# A nanobody against the BRCT domain of a DNA ligase

The starting design was a nanobody of 118 residues, seated against a largely helical surface of the BRCT domain of DNA ligase from Nitratidesulfovibrio vulgaris. All structures and binding outcomes described here were computed, with no experimental measurement behind them.

Target sequence: AIVLPLQGLKVLFTGSLTRVGRTEAEDMARAAGANIASSVTKSLDLLVVGGKPGSKLEKARKLGIRVMEEADFFAMLASGVASVDASEAV

Starting nanobody, numbered sequentially rather than by an antibody scheme: QVQLVESGGGLVQPGGSLRLSCAASGFTIDKYLMTWVRQAPGKGPEWIAVIYPNFKEDRTDSTKGRFTISRDNAKNTLYLQMTSLKPEDTALYYCAKVDFSRGYSYYRGPGTQVTVSS

Computed backbone of the complex, before any changes:
């Protein structure tokens, strides 16, 4: 059994994505174990930002939610290692 | 069956250049996230670069732009062009396929050794 890199995390994408389309990005996140959120709330685990992220980024910062740029998000998935919490994975 | 076979490693002097190849079989590389990762003795794996289906790429800051990922879809082969090599680049380099179509899965090759030494 493999520990999925985003297992159980609530993830939201905002802004203009340039590496893959929004629907594809969400499908990739789900495949990696995530639940896709509809809004920024205190329960959100990760906000992934593309270009021109707008008010969702500001709200996430105010709530102390972890923010990750699109490139870093896909680098993490491509590495085959560690979840958002930077815990070690094998 | 999915196979990835890396080649092109070897001993090179500091400042030199090297192009690694990753021959893929059992799938077409243009449909997946393809990546290069390295592992030096006694260290954990370090991600180097990723290429997306739309030919965009991202690279780690630790190589300071000295490494370039590319692919040749006709040959089903992924490349890593390395320049300005340094002793700290010494490592086993392997390529990997990241598949999201039936859940998350990760396939890598056995790697090719790069040794940078004067």
């Amino acid at each position: 059994a493999i520990v999925l890199p985003l297992q159980g995390l609530k993830v939201l994408f905002t802004g203009s994505l340039t590496r893959v389309g929004r629907t594809e990005a969400e499908d990739m996140a789900r495949a990696a174990g995530a639940n896709i959120a509809s809004s920024v709330t205190k329960s959100l685990d990760l906000l992934v930002v593309g270009g021109k992220p707008g008010s969702k980024l500001e709200k996430a910062r105010k709530l102390g939610i972890r923010v990750m740029e699109e490139a870093d998000f896909f680098a993490m998935l491509a590495s085959g290692v560690a979840s958002v919490d930077a815990s070690e994975a094998v | 069956q999915v196979q990835l076979v890396e080649s092109g490693g070897g001993l090179v002097q500091p400042g030199g250049s090297l192009r690694l190849s990753c021959a893929a079989s059992g799938f077409t590389i243009d449909k997946y996230l393809m990546t290069w990762v390295r592992q030096a003795p006694g260290k954990g794996p370090e991600w180097i670069a990723v290429i997306y289906p739309n030919f965009k790429e991202d690279r780690t800051d630790s190589t300071k732009g000295r490494f370039t990922i590319s692919r040749d879809n006709a040959k089903n082969t992924l490349y890593l062009q390395m320049t300005s090599l340094k002793p700290e680049d010494t490592a086993l380099y392997y390529c990997a396929k990241v598949d999201f179509s039936r859940g998350y899965s990760y396939y890598r090759g056995p790697g090719t050794q790069v040794t940078v030494s004067s």

The binder's Thr35 (CDR1), Trp47 (framework), Val50 (CDR2) and Val98 (CDR3) gathered around target Ala78. In CDR2, Tyr52, Asn54 and Asp58 engaged target Arg19. In CDR3, Phe100 and Tyr104 covered a nonpolar patch that included target Ala31 and Leu77, while Tyr106 lay against target Ser79 and Gly80. Each step made one or two swaps in the best design so far, called the baseline.

## The central contacts of CDR2 and CDR3

When Y52I+V98I was introduced into the starting design in step 1, predicted binding was greatly weakened. Binder Tyr52 had rested on target Arg19 and Phe74, and binder Val98 on target Ala78. The variant could not be placed reliably, and this step alone could not divide the blame between the lost ring and the added bulk.

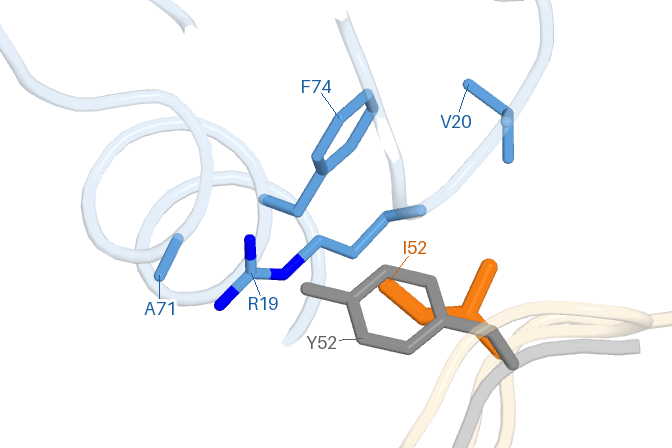
Y52I overlaid on the baseline pose near target Arg19, Val20, Ala71 and Phe74, with the old side chain gray, the new one orange and target residues blue. Here and below, any dashes link polar atoms that lie close in one sampled model; the text counts only contacts that most of the models share.

Binding after F100R, in step 2, was predicted to fall sharply. The binder's phenylalanine had lain against target Met28, Ala31 and Leu77, whose side chains offer no partner for a charge. No dependable pose emerged, but the cost of stripping water from arginine on such a surface was a likely cause.

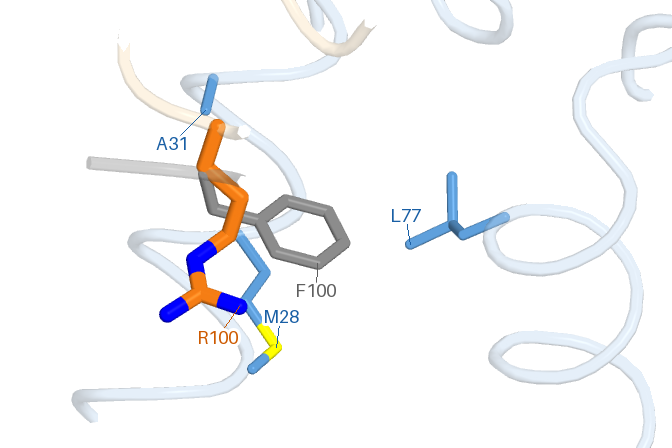
F100R overlaid on the baseline pose, with target Met28, Ala31 and Leu77.

In step 3, Y52D was computed to be unfavorable for binding. An aspartate might seem a natural partner for target Arg19, but binder Asp58 already formed a salt bridge there, and a short carboxylate could hardly replace a ring against target Phe74. Without a settled pose, this remained an inference.

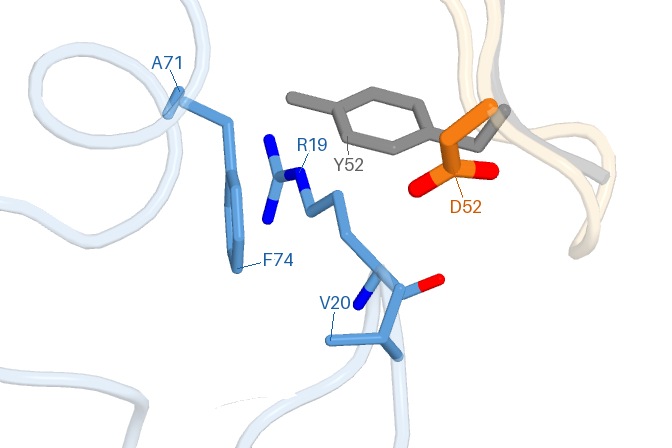
Y52D superimposed on the baseline pose, with target Arg19, Val20, Ala71 and Phe74.

The prediction for V98W, in step 4, read as a large loss of affinity. Binder Val98 had met target Ala78 in the middle of the interface. The much larger indole may have held the two surfaces apart, although the modelled complex was too uncertain to show it.

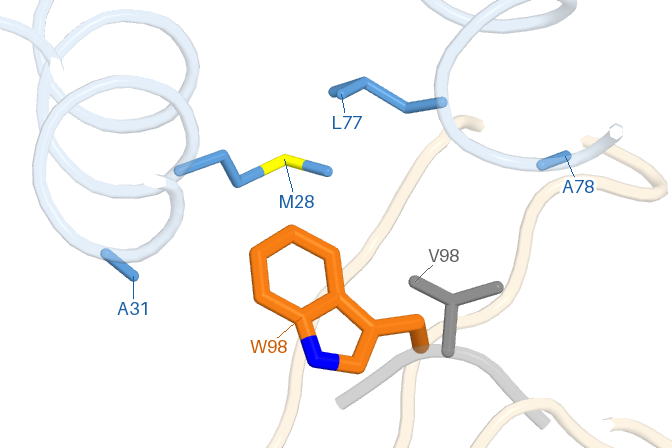
V98W beside target Met28, Ala31, Leu77 and Ala78.

The K56P+V98I variant of step 5 appeared lower in predicted affinity than the baseline. Binder Lys56 had only grazed target Thr18 and Arg19, and the new contacts could not be established. Proline may have constrained CDR2, or isoleucine may have crowded target Ala78.

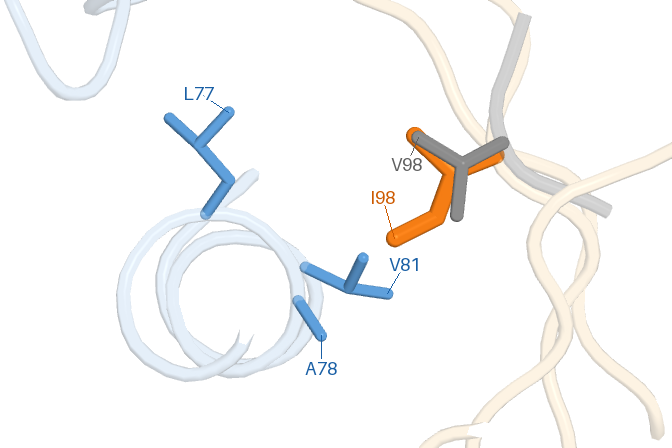
V98I beside target Leu77, Ala78 and Val81.

In step 6, Y52I alone weakened predicted binding. No reliable pose was found, but nonpolar character seemed insufficient to replace a flat ring against target Arg19 and Phe74. The loss was smaller than in step 1, suggesting that V98I had added to the damage there. The starting design remained the baseline.

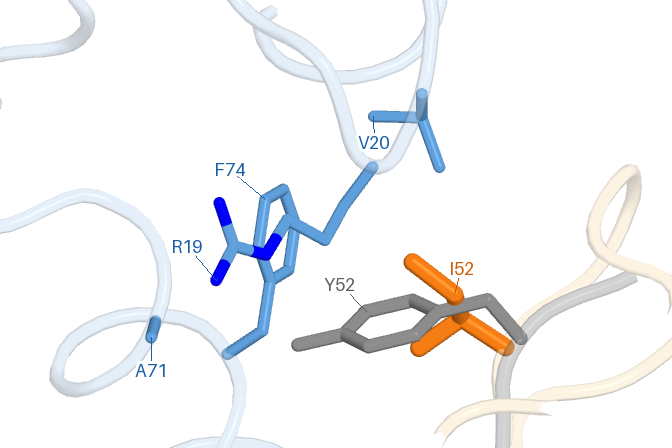
Y52I set onto the baseline pose, with target Arg19, Val20, Ala71 and Phe74.

## The rim of the interface

When G103V+Y106F was introduced in step 7, predicted binding improved. Binder Gly103 had only brushed target Ala31, whereas the valine rested against target Leu4. Binder position 106 gave up its hydrogen bond to the backbone of target Ser79, and its ring now lay on target Gly80, Val81 and Val84.

The pose shifted, bringing binder Ala96 and Arg108 against target Val81 and parting binder Thr35 from target Ala78. Added nonpolar contact plausibly outweighed the lost bond, though neither swap could be credited alone. Both entered the baseline.

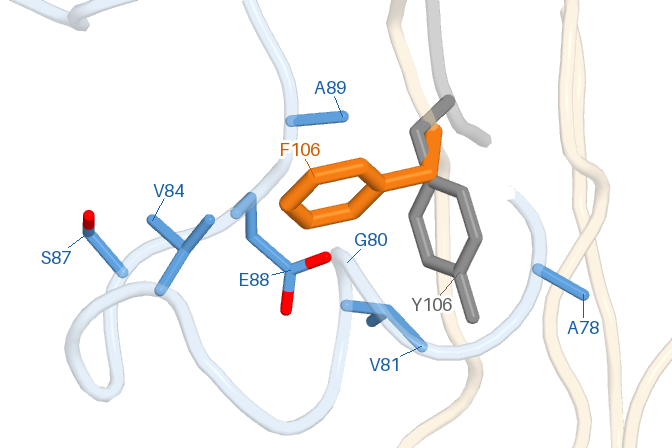
Y106F among target residues including Ala78, Gly80, Val81 and Val84.

Binding after K56L, in step 8, was predicted to be much reduced, and the swap was set aside. In the new baseline, binder Lys56 leaned on target Thr18. Leucine might have done likewise, yet the variant had no trustworthy pose, and the contacts did not explain the loss.

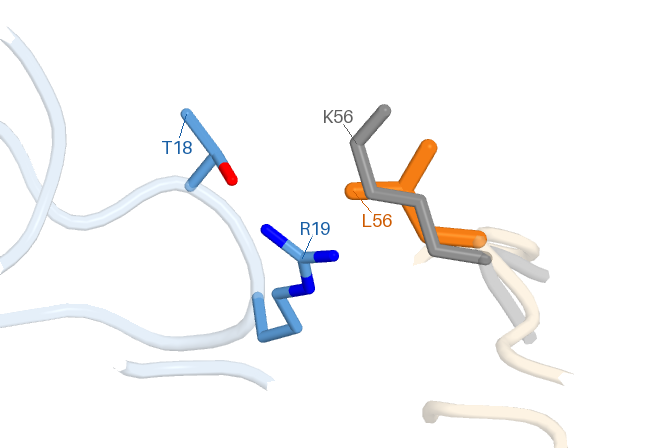
K56L beside target Thr18 and Arg19.

## The nonpolar surface around target Leu77 and Ala78

In step 9, V98M was computed to be strongly unfavorable for binding. Binder Val98 by then made only glancing contact with target Leu77 and Ala78, and where methionine would sit was unresolved. As with tryptophan, the result suggested that a lightly engaged residue need not have room to grow.

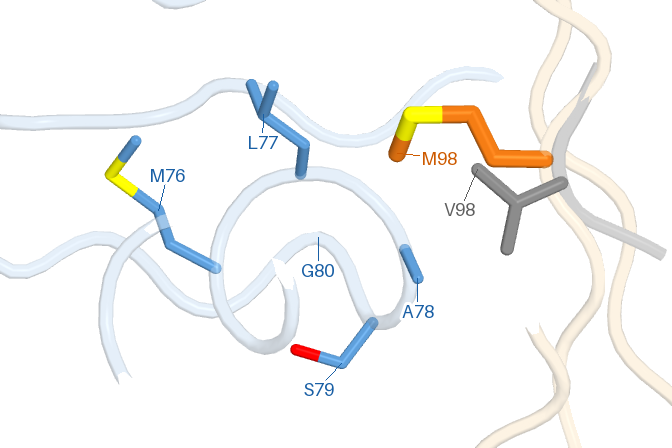
V98M beside the target stretch from Met76 to Gly80.

The prediction for Y104V, in step 10, pointed to a severe loss of affinity. Binder Tyr104 had touched target Leu4, Pro5, Ala32 and Leu77, with a hydrogen bond to the backbone of Leu77 and a main-chain bond to target Ala31. Valine could in principle keep the latter, but lacked both the reach and the hydroxyl. That probably explained the loss, though no firm pose confirmed it.

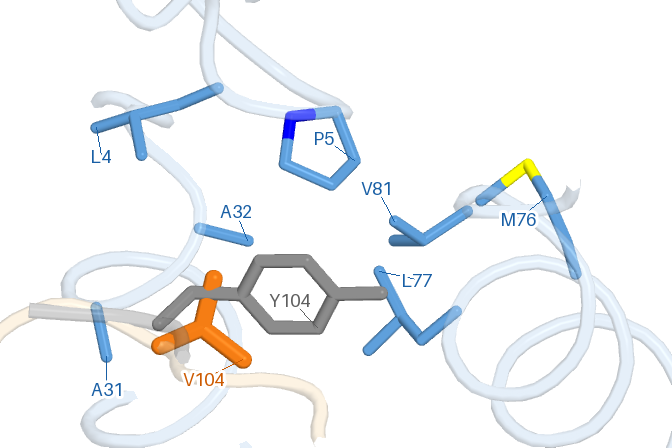
Y104V among target residues including Leu4, Pro5, Ala31, Ala32 and Leu77.

The F100V variant of step 11 came out far below the baseline in predicted affinity. Its placement was uncertain, but valine was presumably too short to span target Met28, Ala31 and Leu77 as the ring had. Together with step 2, this suggested a need for both size and nonpolar character.

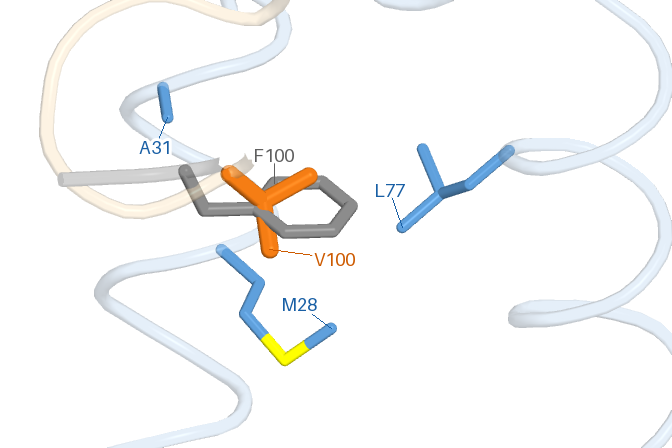
F100V beside target Met28, Ala31 and Leu77.

In step 12, V50A weakened modelled binding. Binder Val50 had reached target Ala78, whereas alanine made no lasting contact. Binder Lys56 gained a contact with target Arg19, but binder Asn54 lost a hydrogen bond to the backbone of target Thr18, and binder Asp58 and Ala96 parted from target Ala71 and Val81, respectively. Removing two methyl groups apparently loosened the wider fit. The baseline was still that of step 7.

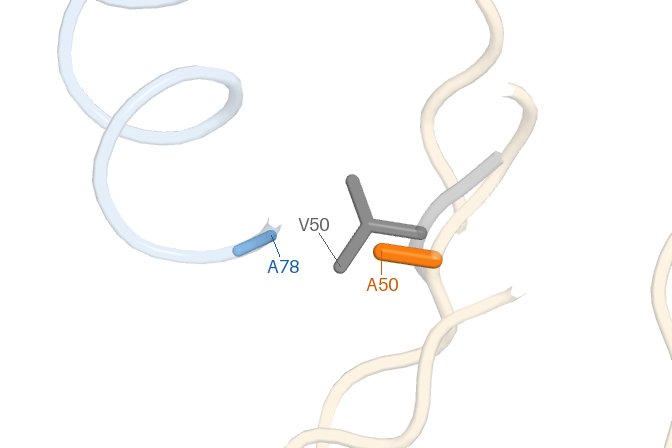
V50A beside target Ala78.

## The CDR2 turn and its surroundings

When F55G was introduced in step 13, predicted binding improved. Neither residue at binder position 55 touched the target consistently, but the pose moved. Binder Thr35 and Val98 settled against target Ala78, and Thr35 also formed a hydrogen bond to its backbone. Meanwhile binder Ala96 and Phe106 left target Val81, and binder Tyr104 left target Leu4. Glycine allows backbone angles that other residues disfavor, so it may have let the loop relax. The swap was carried forward.

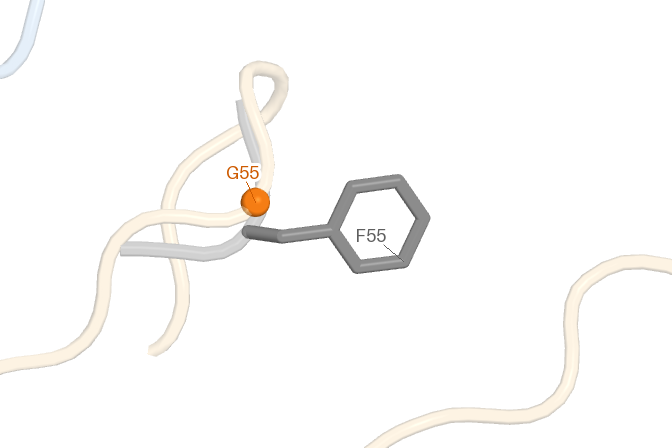
F55G, with no target residue near enough to be drawn.

Binding after K56L, tried again in step 14, was predicted to improve, and the swap joined the baseline. Leucine lay against target Thr18 just as lysine had, so the contacts offered little explanation. This variant differed from that of step 8 only by F55G. The glycine had thus reversed the predicted effect of its neighbor, perhaps by letting the turn accommodate a branched side chain.

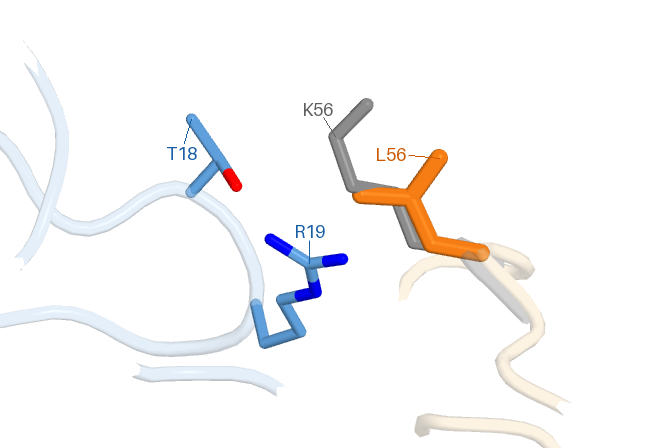
K56L with target Thr18 and Arg19.

In step 15, Y52E+D58S was computed to be highly unfavorable for binding. It removed both the ring that had lain on target Arg19 and Phe74 and the aspartate that had paired with Arg19 and touched target Ala71. No credible pose resulted. Moving the negative charge to binder position 52 apparently did not compensate, though the separate costs were unknown.

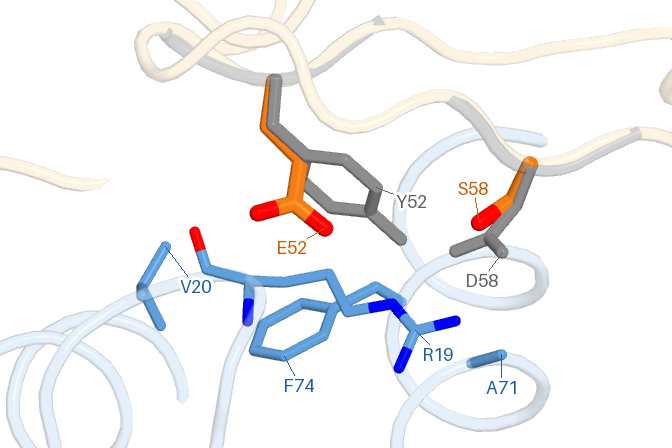
Y52E+D58S overlaid on the baseline pose, with target Arg19, Val20, Ala71 and Phe74.

The prediction for Y52W+F106N, in step 16, read as a large drop in affinity. Binder Trp52 kept target Arg19 and Phe74 and added target Val20 and Met28. Binder Asn106 traded the ring's contacts with target Ser79 and Gly80 for a hydrogen bond to the backbone of target Ala78.

Elsewhere, binder Leu33 moved from target Met28 to Ala78, and binder Val37 and Val50 gained target Ser79 and Ala75, respectively. Target Ala78, however, lost its hydrogen bond with binder Thr35 and its contact with binder Trp47. The new contacts may have come at the expense of the central fit, and either swap could have been responsible.

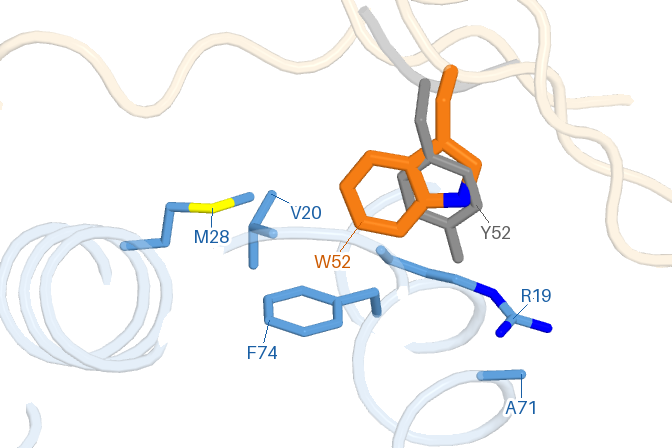
Y52W among target Arg19, Val20, Met28, Ala71 and Phe74.

The L56P+D58G variant of step 17 appeared far weaker than the baseline in predicted affinity. Binder Leu56 had touched target Thr18, and binder Asp58 had engaged target Arg19 and Ala71. The variant could not be positioned with confidence, but glycine could form no salt bridge, and proline may have distorted the turn.

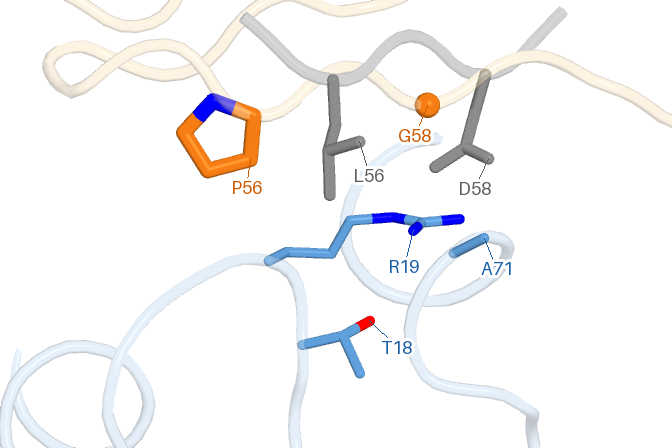
L56P+D58G beside target Thr18, Arg19 and Ala71.

## The interface as a whole

The best design of the series was that of step 14, carrying F55G+K56L+G103V+Y106F. It was predicted to bind far better than the starting design, and its interface was modelled with confidence.

Final sequence: QVQLVESGGGLVQPGGSLRLSCAASGFTIDKYLMTWVRQAPGKGPEWIAVIYPNGLEDRTDSTKGRFTISRDNAKNTLYLQMTSLKPEDTALYYCAKVDFSRVYSFYRGPGTQVTVSS

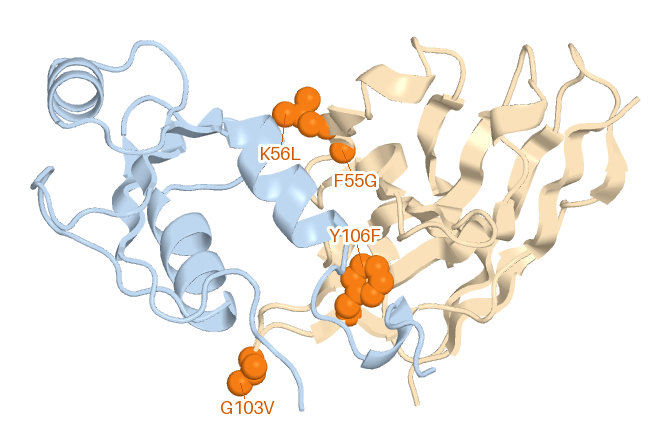
The whole final complex, with the target pale blue, the binder pale orange and the side chains that differ from the start as orange spheres.

The predictions favored a binder with three aromatic anchors: Tyr52 against target Arg19 and Phe74, Phe100 across target Met28, Ala31 and Leu77, and Tyr104 combining nonpolar contact with hydrogen bonds to the target backbone. Around target Ala78 they favored a close fit of modest side chains, with valine at binder positions 50 and 98. The salt bridge from binder Asp58 to target Arg19 seemed worth keeping, although it was only removed alongside other swaps.

At the binder's rim, the predictions preferred Val103 with Phe106, and Gly55 in the CDR2 turn, with Leu56 only once that glycine was present. They disfavored charged or smaller aliphatic replacements for the anchors, more bulk at position 98, less at position 50, and both pairs of swaps that put proline at position 56.